The target was the DNA-binding transcriptional regulator GbsR, of the MarR family.

Target sequence: MTADPDELHAYIERFTGVLTDSGFPRMPARVFVALMTSESGRLTAAELADTLQISPAAVSGAVRYLTQFQLVGREREPGSRRDRYRVFDQVWREAMLNRDFVLGRWQNALAEGVHLLGEGSAASARLGESLHFFTFLRRELPALLERYHREREAALDDGAAQLGAVQPSQPGRTNPDS

Starting minibinder: SDEEEVEEVAEELKELTRMFGRAMGKSEEEIEELVEKGVKGMRKHARNRKEALFFLFLHIFFNFFLPLQ

Predicted starting complex, target first:
């Protein structure tokens, strides 16, 4: 990458800000963006610590968070004692699917409770309200992601048509940026 | 206009944040803090509907979807 280092650093801080302002913890966000913007797409903990100028303990905590939620994969090369970390290619879709399994188990338990306690009971009504919310969440979050993809696809088509004489930049690896 | 479209998505953010916050048992004060933070973040970072929808996805995902046990 031949980008100006100051421009790259500013982009990293801006993207980190998008993530943190939407609720993502700051240190995991910094690590995530560093991986996303790296040339190789794969960095060791030592490389992350050096790039971000943070302690190995801070890197360890951040990568544990990222791997726990399957936002980042951990790889160990044959013959190496060091793990490398990489953001998944369709990270948001994969992370959403990982949590969808959990929501499904909650839906099944709530539906069983509604059935067991029978119509008309106050307890069944309370469980039914919870079932409605989880059902809604489970439907609407994927729908929101699909709306984003449709809007992104439409914008890229317009940009490609309008920029047909100018070659678009190479696609990002796992970065959803336009 | 892009600004009008971002504001439409910001209203959706408010509605969803309130709905999910109540479902998760958050107090009304906590919910309104999340709403204010989310709207402010969206206005700061999103320049068009596409970016607003992505921010809305991240906001709901990180505050309500990801923390589920």
């Amino acid at each position: 990458m031949t980008a100006d280092p100051d421009e790259l650093h500013a982009y990293i801080e801006r993207f980190t800000g998008v993530l943190t302002d939407s609720g993502f913890p700051r240190m995991p966000a910094r690590v995530f963006v560093a991986l996303m913007t790296s040339e190789s797409g794969r960095l060791t903990a030592a490389e992350l610590a050096d790039t971000l100028q943070i302690s190995p303990a801070a890197v360890s905590g951040a990568v544990r968070y990222l791997t726990q939620f399957q936002l980042v994969g951990r790889e160990r090369e044959p013959g190496s004692r060091r793990d490398r970390y990489r953001v998944f290619d369709q990270v948001w879709r994969e992370a959403m699917l990982n949590r969808d399994f959990v929501l499904g188990r909650w839906q099944n338990a709530l539906a069983e409770g509604v059935h067991l306690l029978g119509e008309g009971s106050a307890a069944s009504a309370r469980l039914g309200e919870s079932l409605h919310f989880f059902t809604f969440l489970r439907r609407e979050l994927p729908a929101l992601l699909e709306r984003y993809h449709r809007e992104r696809e439409a914008a890229l088509d317009d940009g490609a048509a309008q920029l047909g004489a100018v070659q678009p930049s190479q696609p990002g690896r796992t970065n959803p940026d336009s | 206009s892009d600004e009008e479209e971002v504001e439409e998505v910001a209203e959706e953010l408010k509605e969803l944040t309130r709905m999910f916050g109540r479902a998760m048992g958050k107090s009304e004060e906590e919910i309104e803090e999340l709403v204010e933070k989310g709207v402010k973040g969206m206005r700061k970072h999103a320049r068009n509907r596409k970016e607003a929808l992505f921010f809305l996805f991240l906001h709901i995902f990180f505050n309500f979807f990801l923390p589920l046990q």

All structures and binding effects described here were computed, and none was measured.

Candidate 1 carried p.Leu66Gln, and its predicted affinity sank far below that of the reference, the starting design. Leu66, in the loop after the binder's third helix, had packed against target Phe69 and Arg99. The variant could not be placed reliably on the target. A polar amide was probably a poor substitute for hydrocarbon beside an aromatic ring.

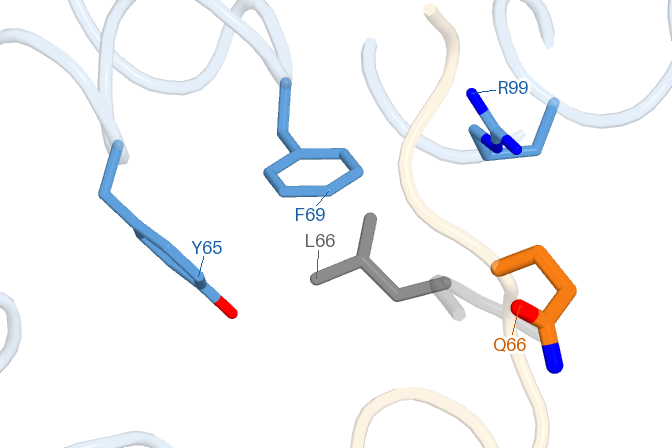
p.Leu66Gln laid onto the reference pose near Tyr65, Phe69 and Arg99, with the old side chain gray, the new one orange and target residues blue. Each close-up shows one of several predicted models, with close polar atoms joined by dashes; the text goes by what most predictions agree on, which may be fewer bonds.

Once p.His45Ile was introduced in candidate 2, the modelled interaction weakened sharply. His45, on the second helix, had rested against target Gly17, Val18 and Asp21, hydrogen-bonding to Asp21 and, through a backbone contact, to Arg14. No dependable pose emerged. Isoleucine has no side-chain hydrogen-bonding group, which may have left Asp21 short of a partner.

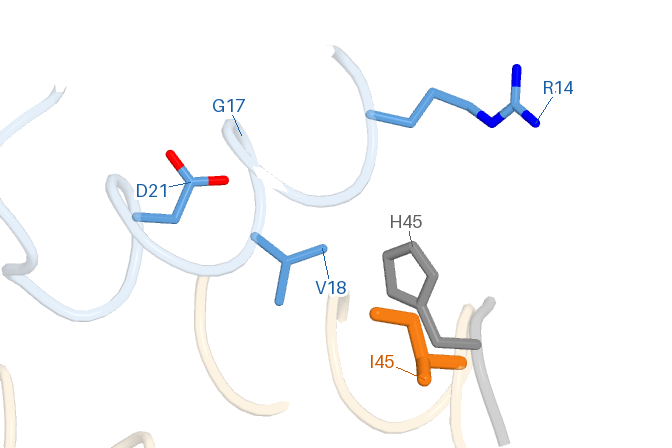
p.His45Ile beside target Arg14, Gly17, Val18 and Asp21.

For candidate 3, p.Phe55Leu, affinity was estimated to be lower than the reference's. Phe55, on the third helix, had lain against target Asp21 and Ser22, whereas the variant's position was uncertain. Leucine kept the hydrophobic character, so the size or flat face of the ring probably mattered.

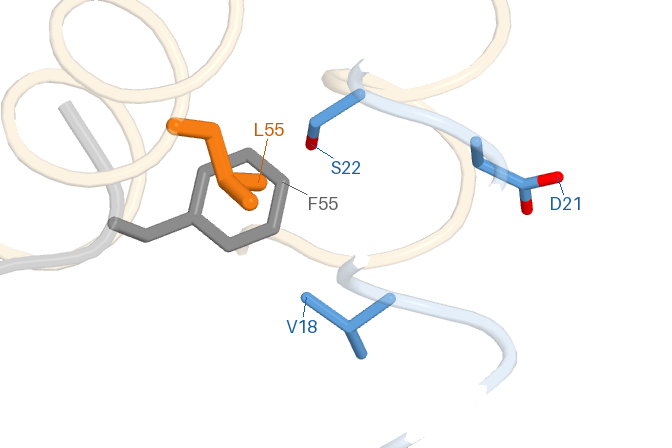
p.Phe55Leu beside target Val18, Asp21 and Ser22.

Introducing p.Phe57Tyr in candidate 4 gave much looser predicted binding. Phe57, also on the third helix, had nestled among target Trp92, Leu141, Leu144 and Leu145. The variant's contacts could not be established, but such a nonpolar pocket would offer an added hydroxyl little room or hydrogen bonding.

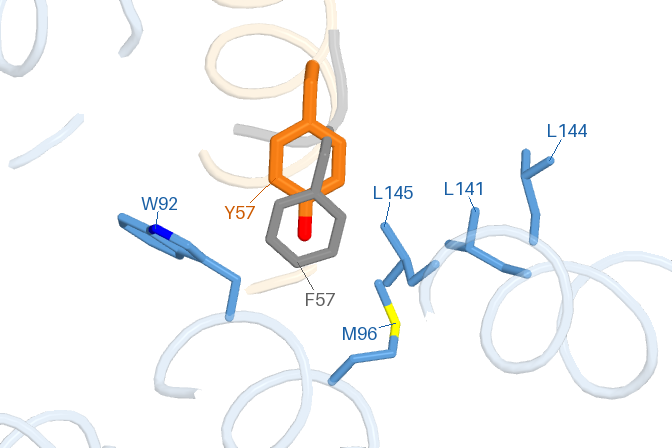
p.Phe57Tyr among target Trp92, Met96, Leu141, Leu144 and Leu145.

With p.Phe55Ala installed, candidate 5 was expected to be a far inferior binder. It had no trustworthy pose, and a methyl group could hardly replace the ring against target Asp21 and Ser22. Alanine fared worse than leucine, suggesting that bulk counted here.

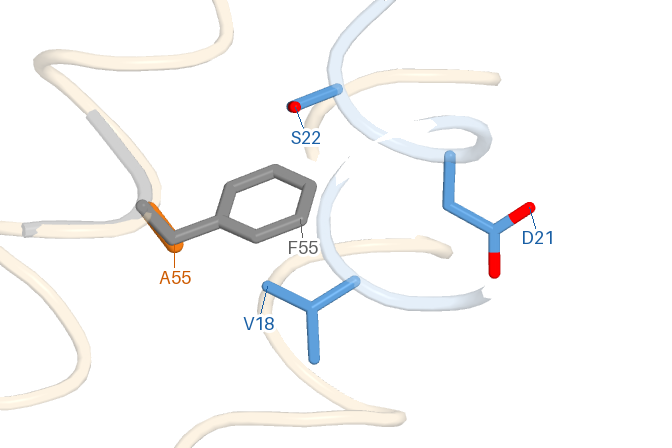
p.Phe55Ala laid onto the reference pose near target Val18, Asp21 and Ser22.

Candidate 6 combined p.Phe61Val and p.Leu68Phe, and computed target engagement was greatly reduced. Phe61, on the third helix, had contacted target Ala95 and Met96. Leu68, in the terminal loop, had touched target Leu103 and Phe134 and formed a backbone hydrogen bond with Arg99. The complex was left ill-defined. Valine may have opened a gap, or phenylalanine crowded its site, but the effects could not be separated.

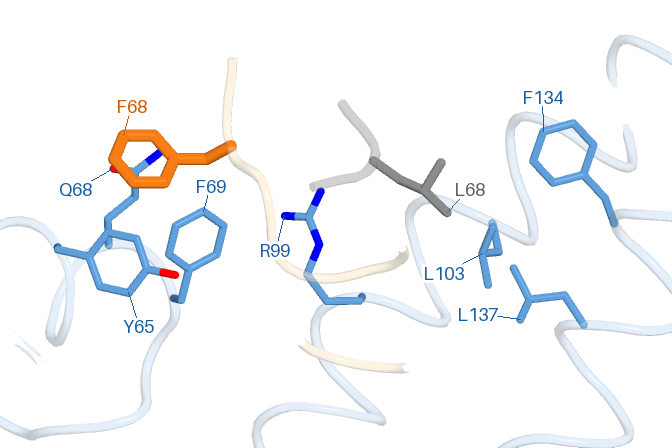
p.Leu68Phe laid onto the reference pose, with target residues including Phe69, Arg99, Leu103 and Phe134.

Candidate 7 carried p.Leu66Lys, and its predicted affinity fell well below the reference's. No convincing arrangement replaced leucine's packing on target Phe69 and Arg99. Like glutamine, lysine brought polarity to this spot, and its positive charge may also have been repelled by Arg99.

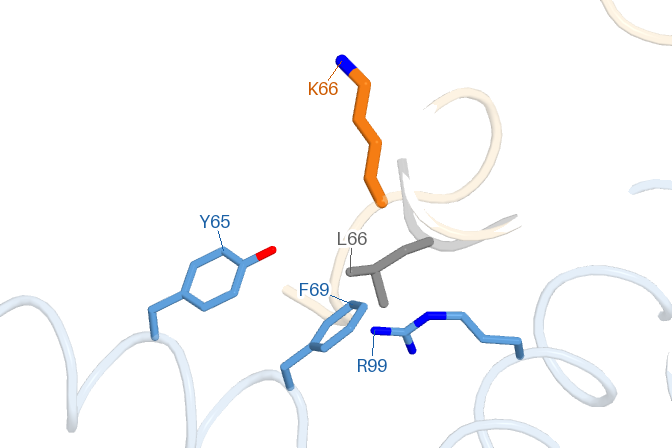
p.Leu66Lys beside target Tyr65, Phe69 and Arg99.

Once p.Glu12Asn and p.His59Ser were introduced in candidate 8, the modelled interaction weakened. Glu12, on the first helix, had formed a salt bridge with target Arg147, while His59, on the third, had only grazed Ser22. The pose became uncertain. Neutral asparagine cannot form that bridge and serine has less reach than histidine, so either could have been responsible.

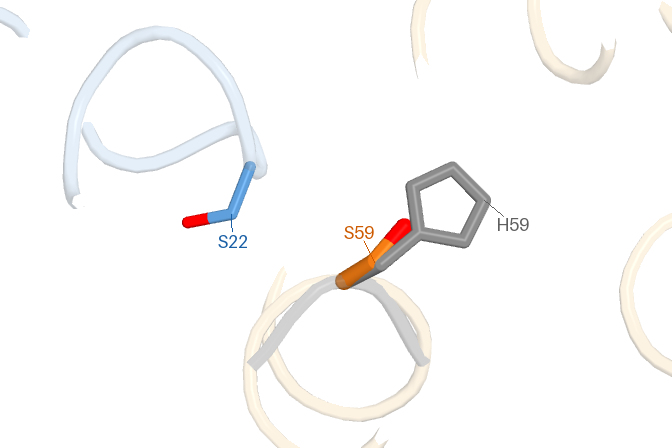
p.His59Ser laid onto the reference pose near target Ser22.

The affinity of candidate 9, p.Leu66Tyr, was estimated to be far lower than the reference's. It too lacked a reliable pose. With an amide, a charged chain and a large phenol all disfavored, the space by target Phe69 and Arg99 seemed to suit a compact, nonpolar side chain.

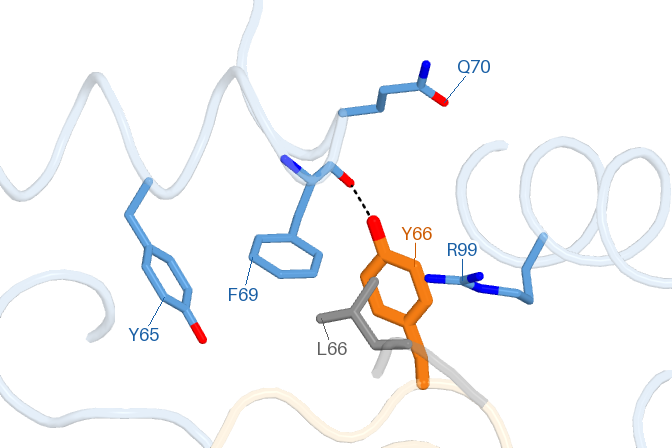
p.Leu66Tyr beside target Tyr65, Phe69, Gln70 and Arg99.

Introducing p.Ile60Val in candidate 10 left predicted binding about steady. Both residues packed against target Leu141 from the third helix, so isoleucine's extra carbon apparently added little. The mutation was not kept.

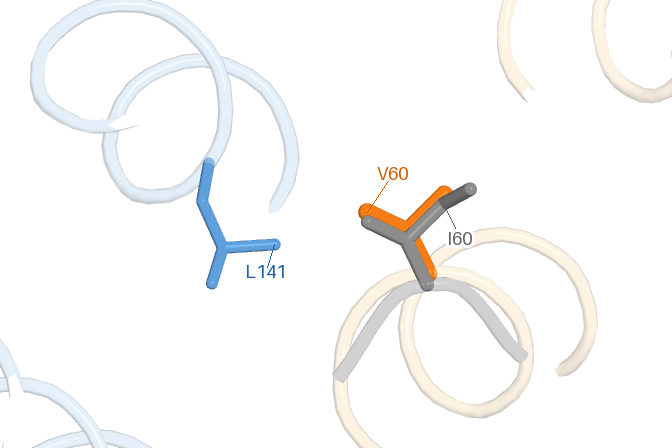
p.Ile60Val beside target Leu141.

With p.Phe55Glu and p.Phe61Tyr installed, candidate 11 was expected to be a much poorer binder. Its placement was unresolved. Glutamate would have swapped a ring for a negative charge beside target Asp21, and tyrosine would have brought a hydroxyl toward nonpolar Ala95 and Met96. Earlier substitutions made position 55 suspect, but neither mutation was tested alone.

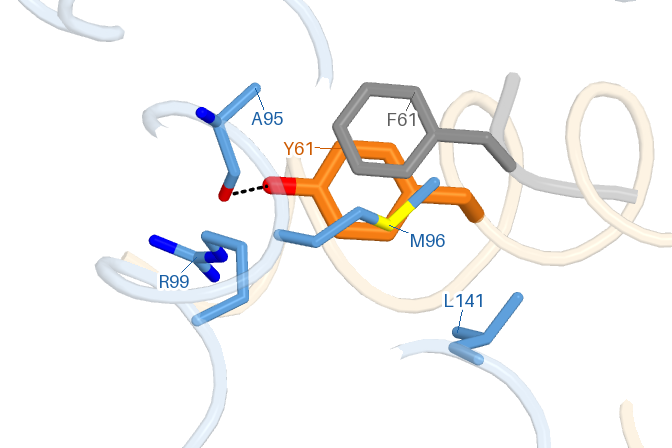
p.Phe61Tyr beside target Ala95, Met96, Arg99 and Leu141.

Candidate 12 paired p.Lys50Arg with p.His59Phe, and computed target engagement improved. Early in the third helix, Lys50 had packed on target Tyr148 and Arg152, whereas Arg50 lay against Glu151, Arg152 and Ala155. Phe59 packed on target Ser22, which histidine had only brushed. Meanwhile, binder Phe61 lost contact with target Met96, and binder Arg49 came near the like charge of target Arg147. Added packing may have outweighed these costs, though neither mutation could be credited alone. Both entered the new reference.

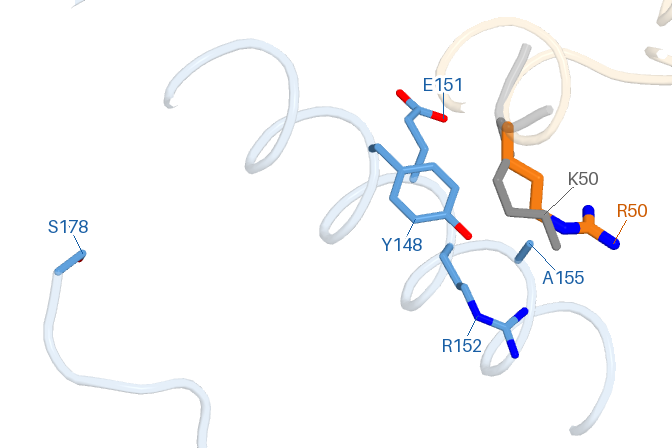
p.Lys50Arg with target residues including Tyr148, Glu151, Arg152 and Ala155.

Candidate 13 added p.Phe65Leu, and its predicted affinity rose above the reference's. Phe65, at the end of the third helix, had contacted target Met96, Arg99, Leu103, Leu137 and Leu141. Leucine kept all of these except Leu137. The contacts alone did not explain the gain, although a smaller hydrophobic residue may have fitted more easily. This became the reference.

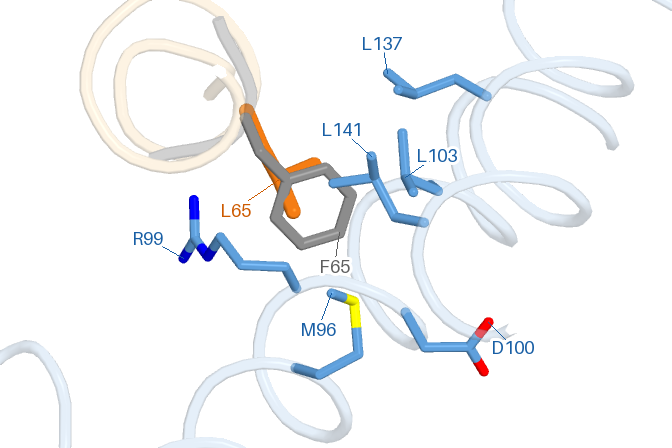
p.Phe65Leu with target residues including Met96, Arg99, Leu103, Leu137 and Leu141.

Once p.Arg50Glu was introduced in candidate 14, the modelled interaction persisted essentially unaltered. In the current reference, Arg50 packed on target Tyr148 and Arg152, and glutamate did likewise. Tolerance of charge reversal suggested that this position contributed through packing more than charge, and hinted that Phe59 had driven candidate 12's gain. Arg50 was retained.

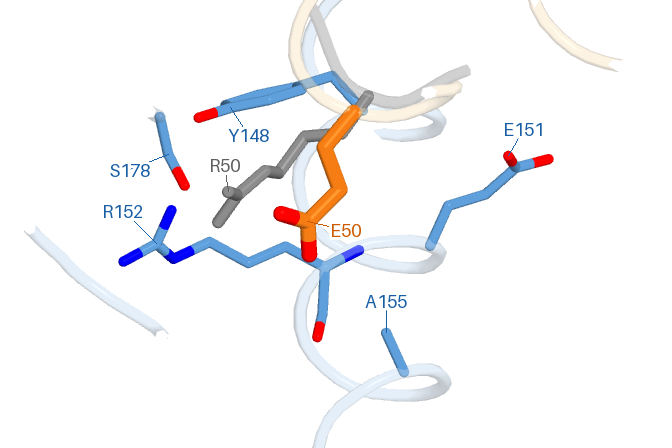
p.Arg50Glu with target residues including Tyr148, Glu151, Arg152 and Ala155.

For candidate 15, p.Phe20Gly, affinity was estimated to be far higher than the reference's. Phe20, on the first helix, had packed against target Phe133 and Leu137, while glycine made only glancing contact with Phe133. Elsewhere, binder Met24 gained packing on target Phe134, and binder Phe61 on target Met96 and Leu141. Removing the ring may have let neighboring residues settle more closely onto the target. The mutation was kept.

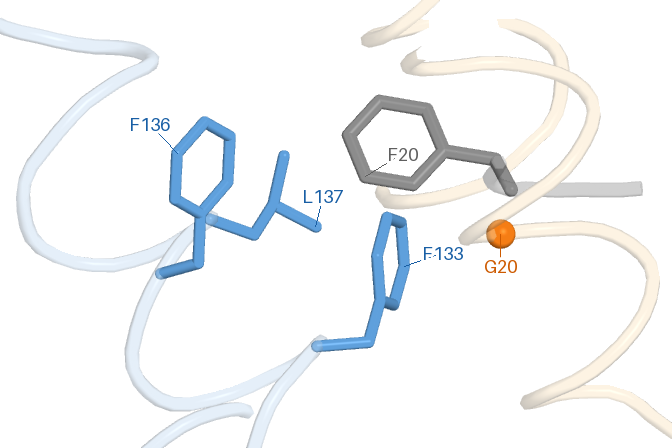
p.Phe20Gly beside target Phe133, Phe136 and Leu137.

Candidate 15 was the best design overall, carrying p.Phe20Gly, p.Lys50Arg, p.His59Phe and p.Phe65Leu. It had a confidently modelled interface and was predicted to bind far better than the starting design.

Final sequence: SDEEEVEEVAEELKELTRMGGRAMGKSEEEIEELVEKGVKGMRKHARNRREALFFLFLFIFFNFLLPLQ

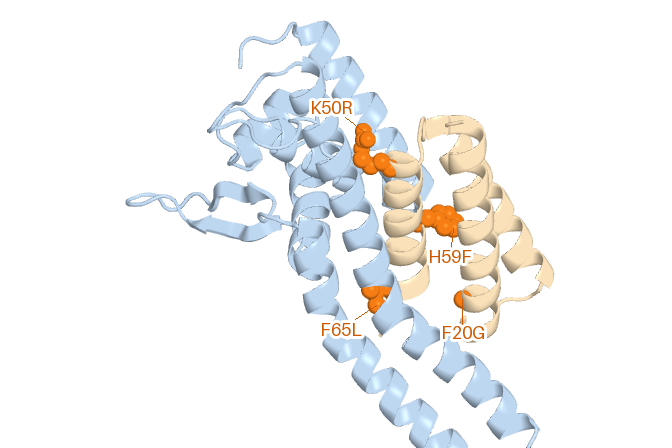
The final complex, with the target pale blue, the binder pale orange and side chains that differ from the start as orange spheres.

Taken together, the predictions favored a hydrophobic third helix laid across GbsR. Binder Phe57 filled the pocket around target Trp92, Leu141, Leu144 and Leu145, with Phe61 nearby on Ala95 and Met96. Target Asp21 and Ser22 suited an aromatic ring at binder position 55 and hydrogen bonding from His45, and probably a ring at 59. Leucine was preferred at binder positions 65 and 66, both beside target Arg99. The salt bridge from binder Glu12 to target Arg147 and the contacts of binder Leu68 persisted, though neither position was tested alone. Position 50 tolerated either charge, and position 60 either isoleucine or valine.

The predictions argued against a hydroxyl on the ring at 57, smaller side chains at 55, isoleucine at 45, and polar or bulky residues at 66. They also disfavored filling every site with a ring, since positions 20 and 65 both fared better with less bulk, as glycine and leucine respectively.